Side-chain changes in a minibinder against bacterial peptide deformylase

The binder covers a cleft in bacterial peptide deformylase that is lined by glycine-containing loops, short strands and a helix, with acidic and aromatic side chains around its rim. The starting design is a 63-residue minibinder with three helices. Its helices and first connecting loop meet the rim, and its C-terminal tail lies in the cleft.

Target sequence: MSVLKVVEWPAKVLETKSEEVKEFDEDLKKFVADMHETMDEAGGIGLAANQVNVAKRILTICIPWTENKYAEQEEKKEHWHDKRWTFVNPVITKKKGKFRWQEGCLSFPEVFEFVDRAEEIWVTAQDENGETFEVHANGLFAVCLQHEIDHIDGIVFINRMSRLKSTMVRKKVLKRQRLMNTEVEE

Starting binder sequence: MSPEEIDYVLDSAAKHKRRLLRQPYSPEHKATIRRLADEMERALRSGDAAGFKAAALEFYRPR

Co-folded model of the target and the binder:
């Protein structure tokens, strides 16, 4: 497994609608494994293929802890601690409620801003073997999943802010990039 | 929550903290990461479920 490069805004791929995966082969499985390792090394809880410069409908999520207030019994413990998720070709089939969270993104380092999301979502997807599954998510998992699905639709979370706030964030990101680049003579 | 579950949760948080602190974050952001991890541990060991949840939601938010 290898660590891939996480691209930062304004990389064009982050604003590209990704293509559906049609072949579930060994190259896909290797790429998914690389995405999981990349997500972990970057300190993320979610990663979309667009963020590693691949325009395919693939995302990964691993939230070491989460709380699902709608879980009825031991489902929360079994499904949420250390569970690694791979979503290929995900589709949100139902949304319910509203929730406002302060989100960050690996492609916008040190930027945290409030975004409105559905509180609950239902998603159908395939795993890396092409097997279809469904998930009902709420809370942090639902926020993360909506965030990552946006990425594969070419939508970055600053597109969900006011124009004023989005402009301020763009300037902050570009300034940080210039400072990081000038610390070492090229 | 059992002692084993507490240990598992705190070990998971410690791993995540180490990954975050390796990133090229500002000193202020790194200090926030450390504070949240400390708050999570104190809350979990003292049975403060609300305090743990508040800190964990900030600690594990998407980055």

All structures and binding outcomes described here are computational predictions, and none comes from an experiment. Each step makes one change to the running best, initially the starting design, and is judged against it.

Step 1. Leu57Tyr, in the binder's third helix, is predicted to be neutral. Leucine rests against target Trp101, while the larger tyrosine also reaches target Trp65, Phe99, Gly139 and Leu140, and its backbone hydrogen-bonds to Trp101. Elsewhere, binder Tyr8 loses its packing against target Asp82. The wider footprint brings no clear advantage, so leucine stays.

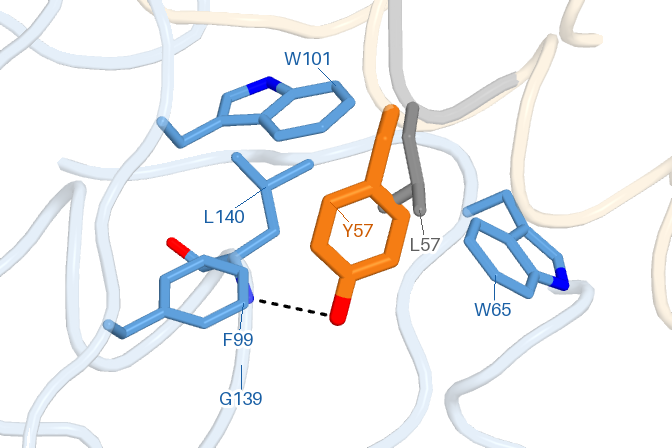
Leu57Tyr, with the old side chain in gray, the new one in orange, and target Trp65, Phe99, Trp101, Gly139 and Leu140 in blue. In every panel, a dashed line is a polar contact in that particular model; the description keeps to bonds found in a majority of the models.

Step 2. Tyr60Phe, in the binder's tail, leaves computed binding about the same. Either ring lies against target Pro64 and Trp65, which suggests that the hydroxyl contributes little. A salt bridge appears between binder Arg19 and target Glu41, but the change is not kept.

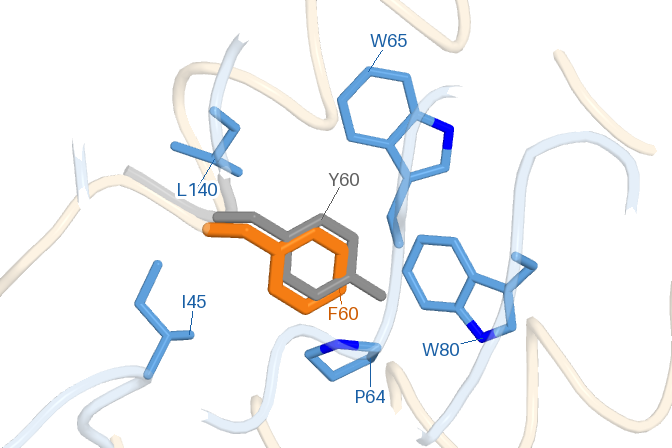
Tyr60Phe with target Ile45, Pro64, Trp65, Trp80 and Leu140.

Step 3. His16Lys, in the first helix, is predicted to bind better. Histidine only grazes the target loop from Gly43 to Ile45, whereas lysine donates a hydrogen bond to the Gly43 backbone, probably because its long, flexible chain can reach the carbonyl. Binder Arg19 also gains a salt bridge to target Glu41, binder Tyr8 trades target Asp82 for Trp80, and binder Phe52 leaves target Trp65. Lys16 joins the running best.

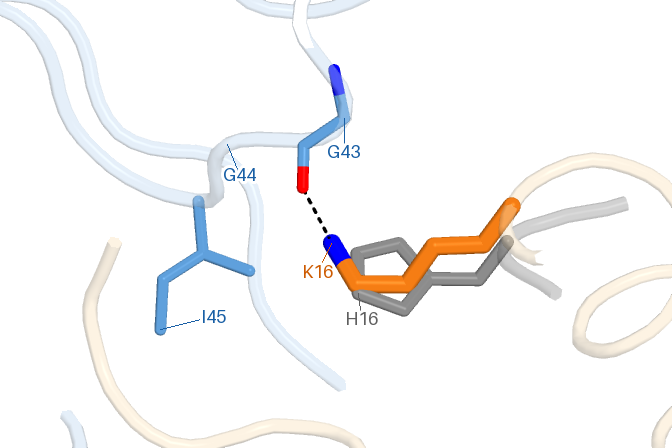
His16Lys beside target Gly43, Gly44 and Ile45.

Step 4. Arg63Met, at the binder's C terminus, is predicted to stabilize the complex. Arginine lies against target Leu106 and Phe112. Methionine instead settles among target Ile45, Glu103, Cys144 and His147, and its backbone hydrogen-bonds to target Gln51 and His147 and to the main chain of Gly104 and Leu106. A flexible, nonpolar side chain plausibly suits this pocket better than a charged one. Although binder residues 61 and 62 give up some packing, Met63 is carried forward.

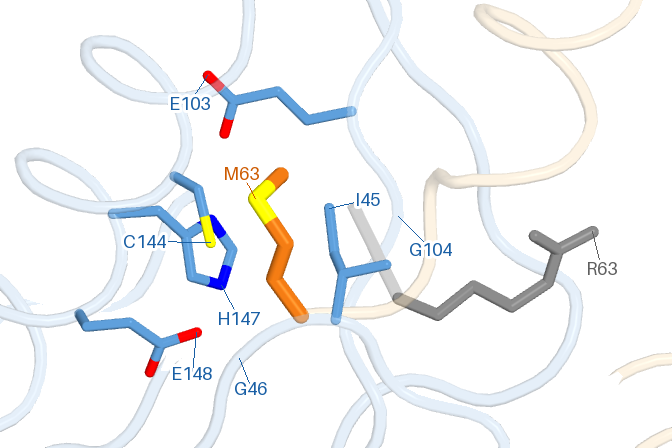
Arg63Met among target Ile45, Glu103, Gly104, Cys144 and His147.

Step 5. With Gln23Arg, in the loop after the first helix, computed binding goes down. Glutamine makes only slight contact with target Glu41 and Ala42 in this comparison, and arginine merely brushes target Ala42, Leu106 and Pro109. Such faint contacts do not explain the decline. Gln23 is retained.

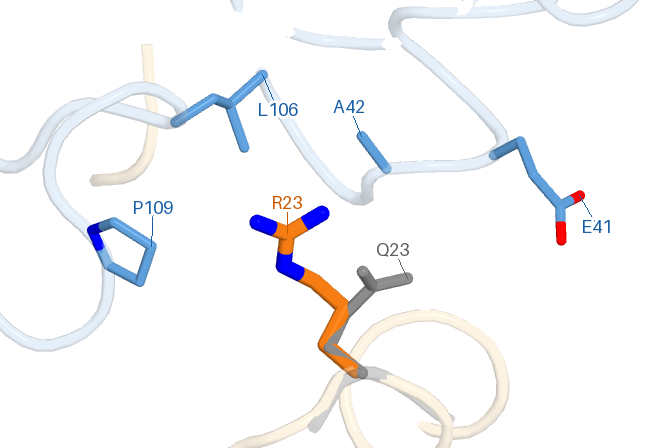
Gln23Arg with target Glu41, Ala42, Leu106 and Pro109.

Step 6. Leu57Tyr, now in a binder carrying Lys16 and Met63, is again predicted to be neutral. Leucine here already touches target Trp65, Trp101 and Leu140. Tyrosine adds a hydrogen bond to Trp101 but gives up Trp65, in what appears to be an even exchange. The running best is unchanged.

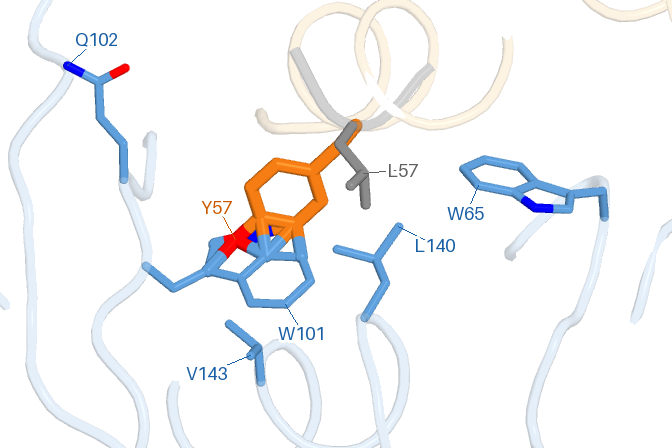
Leu57Tyr near target Trp65, Trp101, Gln102, Leu140 and Val143.

Step 7. His29Val, in the second helix, gives a poorer predicted binder. Histidine spans target Glu110 and Phe112, while the shorter valine reaches only Glu110. Losing the ring's contact with the phenylalanine is a likely cause, although binder Pro62 also switches its backbone hydrogen bond from target Ile45 to Gly104. His29 stays.

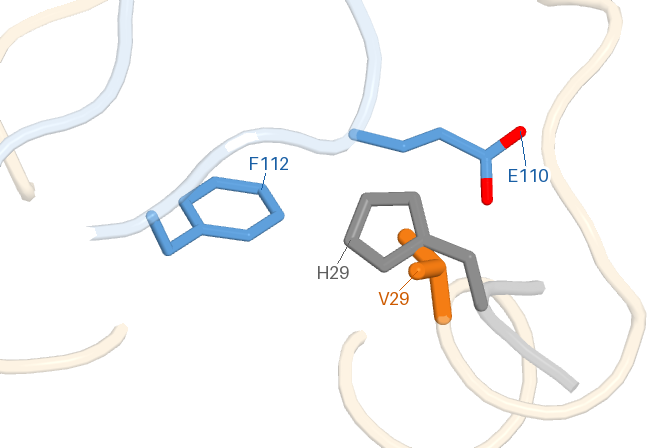
His29Val beside target Glu110 and Phe112.

Step 8. Glu5Leu, early in the first helix, has no clear effect on computed binding. Glutamate rests on target Trp80, which leucine scarcely reaches, and some contacts elsewhere lapse, including the backbone bond from binder Met63 to target Leu106. These interactions seem to carry little weight. Glu5 is kept.

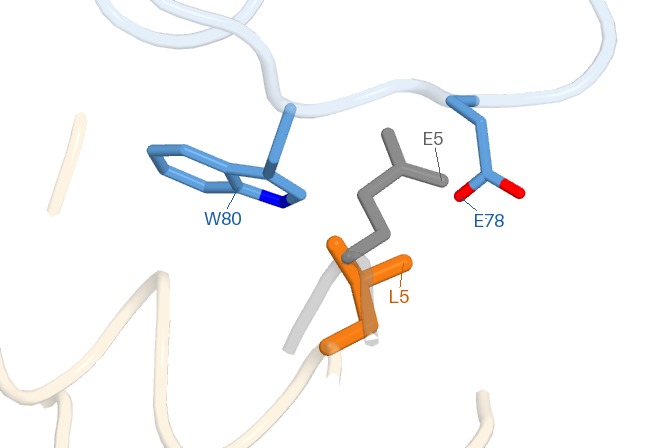
Glu5Leu with target Glu78 and Trp80.

Step 9. Met63Val is predicted to be deleterious. Valine keeps the backbone bond to target Gly104 but sits against target Gly44, Cys105 and Leu106, giving up methionine's contacts with Ile45, Glu103, Cys144 and His147. Binder Pro62 also loses its backbone bond to target Ile45. The short, branched side chain appears unable to fill the pocket, and Met63 remains.

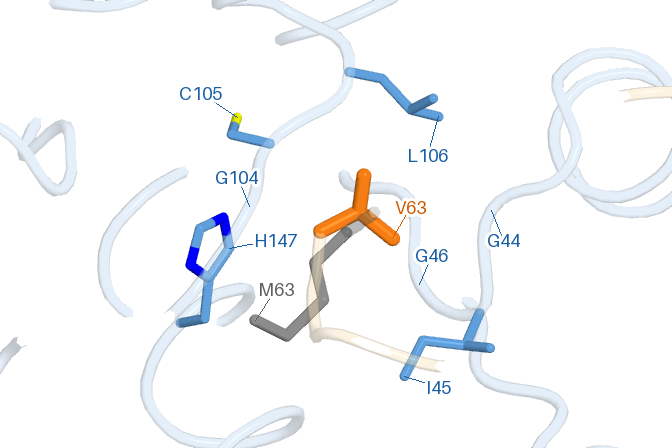
Met63Val among target Gly44, Ile45, Gly104, Cys105, Leu106 and His147.

Step 10. With Arg61Gln, in the tail, computed binding goes up. Arginine hydrogen-bonds to target Gln102 and lies against Phe112. Glutamine keeps the Phe112 contact, adds packing against target Glu103, and hydrogen-bonds to the backbone of target Gln102 and Gly104. Its shorter side chain ends in an amide that can both donate and accept, which probably suits this exposed main chain. Binder Pro62 also gains packing against target Gly44, Gly104 and Cys105, while a few contacts elsewhere are lost. Gln61 enters the running best.

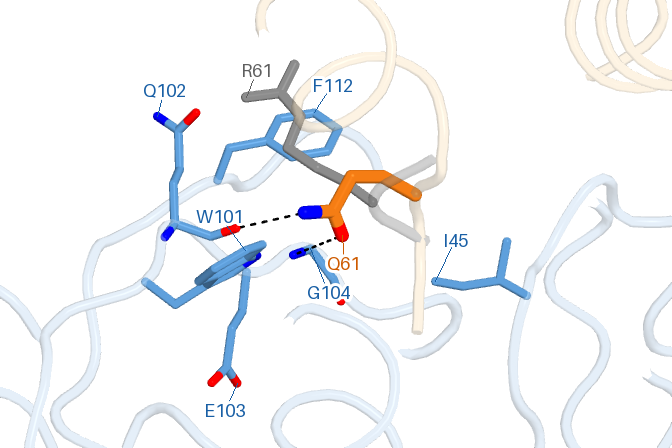
Arg61Gln alongside target Gln102, Glu103, Gly104 and Phe112.

Step 11. Glu4Asp, near the binder's N terminus, is predicted to be neutral. Neither residue makes lasting contact with the target, and shortening the side chain preserves its charge, so the interface has little to respond to. The change is not adopted.

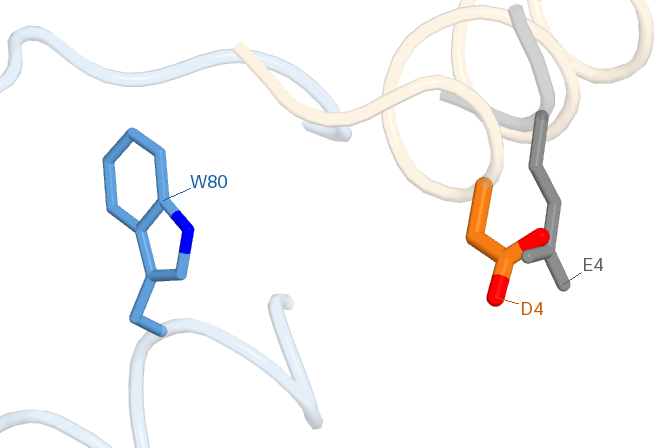
Glu4Asp shown with target Trp80.

Step 12. Met63Ile is predicted to bind far worse. Isoleucine still touches target Ile45, Glu103, Cys144 and His147, but it loses Val143, and its backbone bond moves from target Gly104 to Leu106. Binder Gln61 also loses its hold on target Glu103 and Gly104. Branching next to the backbone may displace the tail, though the contacts do not fully account for so large a decline. Methionine is retained.

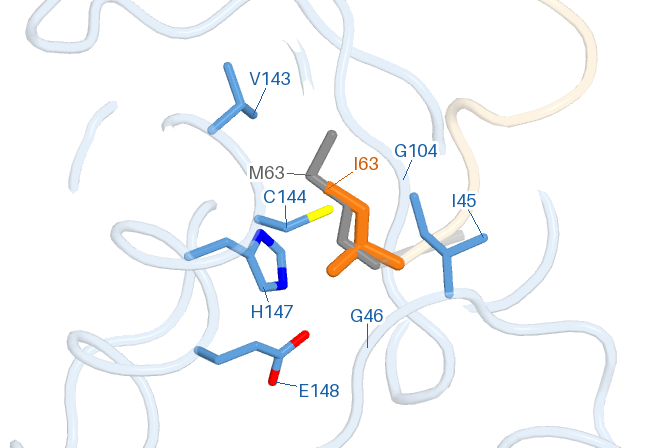
Met63Ile among target Ile45, Gly104, Val143, Cys144 and His147.

Step 13. Arg22Met, at the end of the first helix, leaves predicted binding essentially unchanged. Arginine forms a salt bridge with target Glu41, whereas methionine finds no consistent partner. The bridge may be dispensable because binder Arg19 pairs with the same glutamate. The running best keeps Arg22.

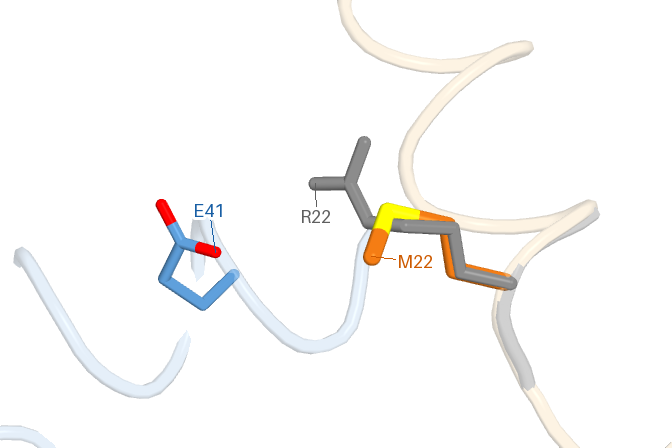
Arg22Met shown with target Glu41.

Step 14. Gln23Phe is predicted to destabilize the complex greatly. In the current running best, glutamine hydrogen-bonds to the backbone of target Glu41 and touches Ala42. Phenylalanine cannot make that bond with its side chain and lies against target Pro109 instead. Together with step 5, this suggests that the site prefers a modest, neutral polar group to a bulkier one. Gln23 stays.

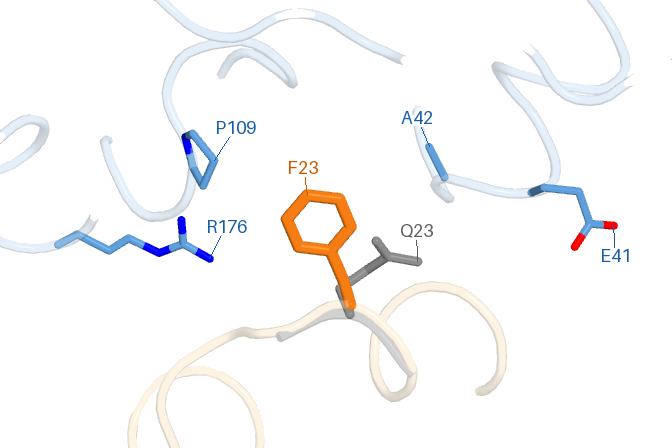
Gln23Phe with target Glu41, Ala42, Pro109 and Arg176.

Step 15. Leu57Arg is predicted to bind about as well as the running best. Arginine loses target Trp65 but still rests on Trp101, and binder Met63 regains a backbone bond to target Leu106. Leucine, tyrosine and arginine all offer a surface to Trp101, which may explain the tolerance of this position. Leu57 is kept.

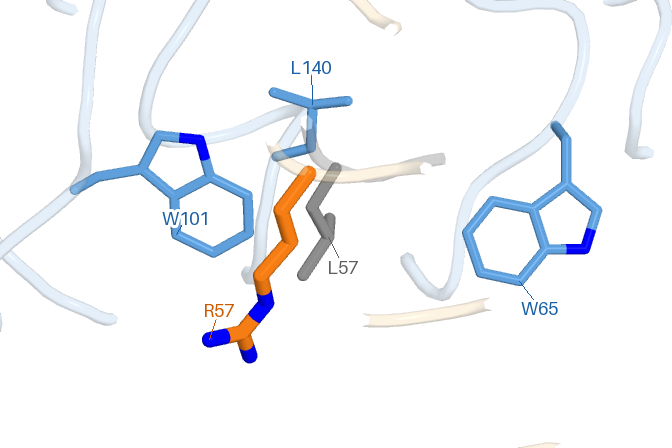
Leu57Arg near target Trp65, Trp101 and Leu140.

Step 16. Pro62Arg, in the tail, makes little difference to computed binding. Proline's packing against target Gly44, Gly104, Cys105 and Leu106 gives way to an arginine contact with target Phe112, and binder Lys16 shifts its hydrogen bond from target Gly43 to Gly44. Both proline and arginine make the backbone bond to target Ile45, which may matter more here than the side chain. Pro62 remains.

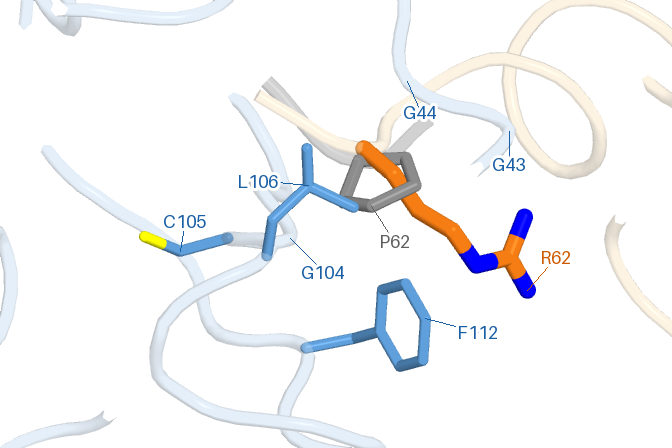
Pro62Arg among target Gly44, Gly104, Cys105, Leu106 and Phe112.

Step 17. Met63Gln yields a poorer predicted binder. Glutamine lies against target Gly44 and Leu106, without methionine's pocket contacts or its backbone bond to target Gly104. Binder Tyr60 and Gln61 lose contacts as well. Because glutamine is similar in length to methionine, its polarity is the likelier cause. The change is discarded.

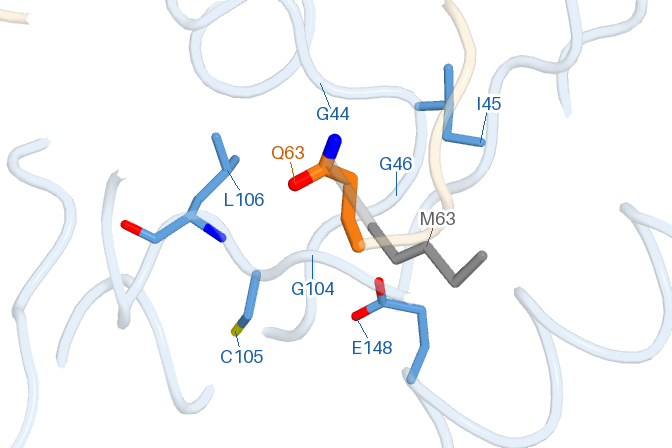
Met63Gln with target Gly44, Ile45, Gly104, Cys105 and Leu106.

The best design overall carries His16Lys, Arg61Gln and Arg63Met, and it is predicted to bind far better than the starting design.

Final binder sequence: MSPEEIDYVLDSAAKKKRRLLRQPYSPEHKATIRRLADEMERALRSGDAAGFKAAALEFYQPM

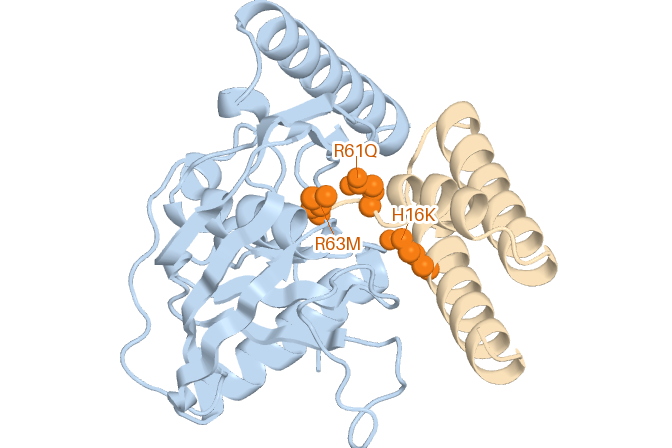
The whole final complex, with the target in pale blue, the binder in pale orange and the side chains that differ from the start as orange spheres.

Against this target, the predictions favor a binder tail that pairs with the main chain of the cleft and ends in a flexible, unbranched, nonpolar side chain. At binder position 63, methionine occupies the pocket formed by target Ile45, Glu103, Val143, Cys144 and His147. The charged, polar and branched alternatives tried there are all predicted to bind worse, isoleucine by a wide margin.

The predictions also favor polar side chains that reach the target's backbone: glutamine at binder position 61 for target Gln102 and Gly104, lysine at 16 for target Gly43, and glutamine at 23 for target Glu41. Arginine and especially phenylalanine are disfavored at 23. At 29, histidine, which reaches target Phe112, is preferred to the shorter valine.

Binder positions 4, 5, 22, 57, 60 and 62 tolerate the changes tried, although those changes always preserve packing against target Trp101 at 57, an aromatic ring at 60 and the backbone bond to target Ile45 at 62. A larger footprint alone does not raise computed binding, which responds most to the side chains at binder positions 16, 23, 29, 61 and 63.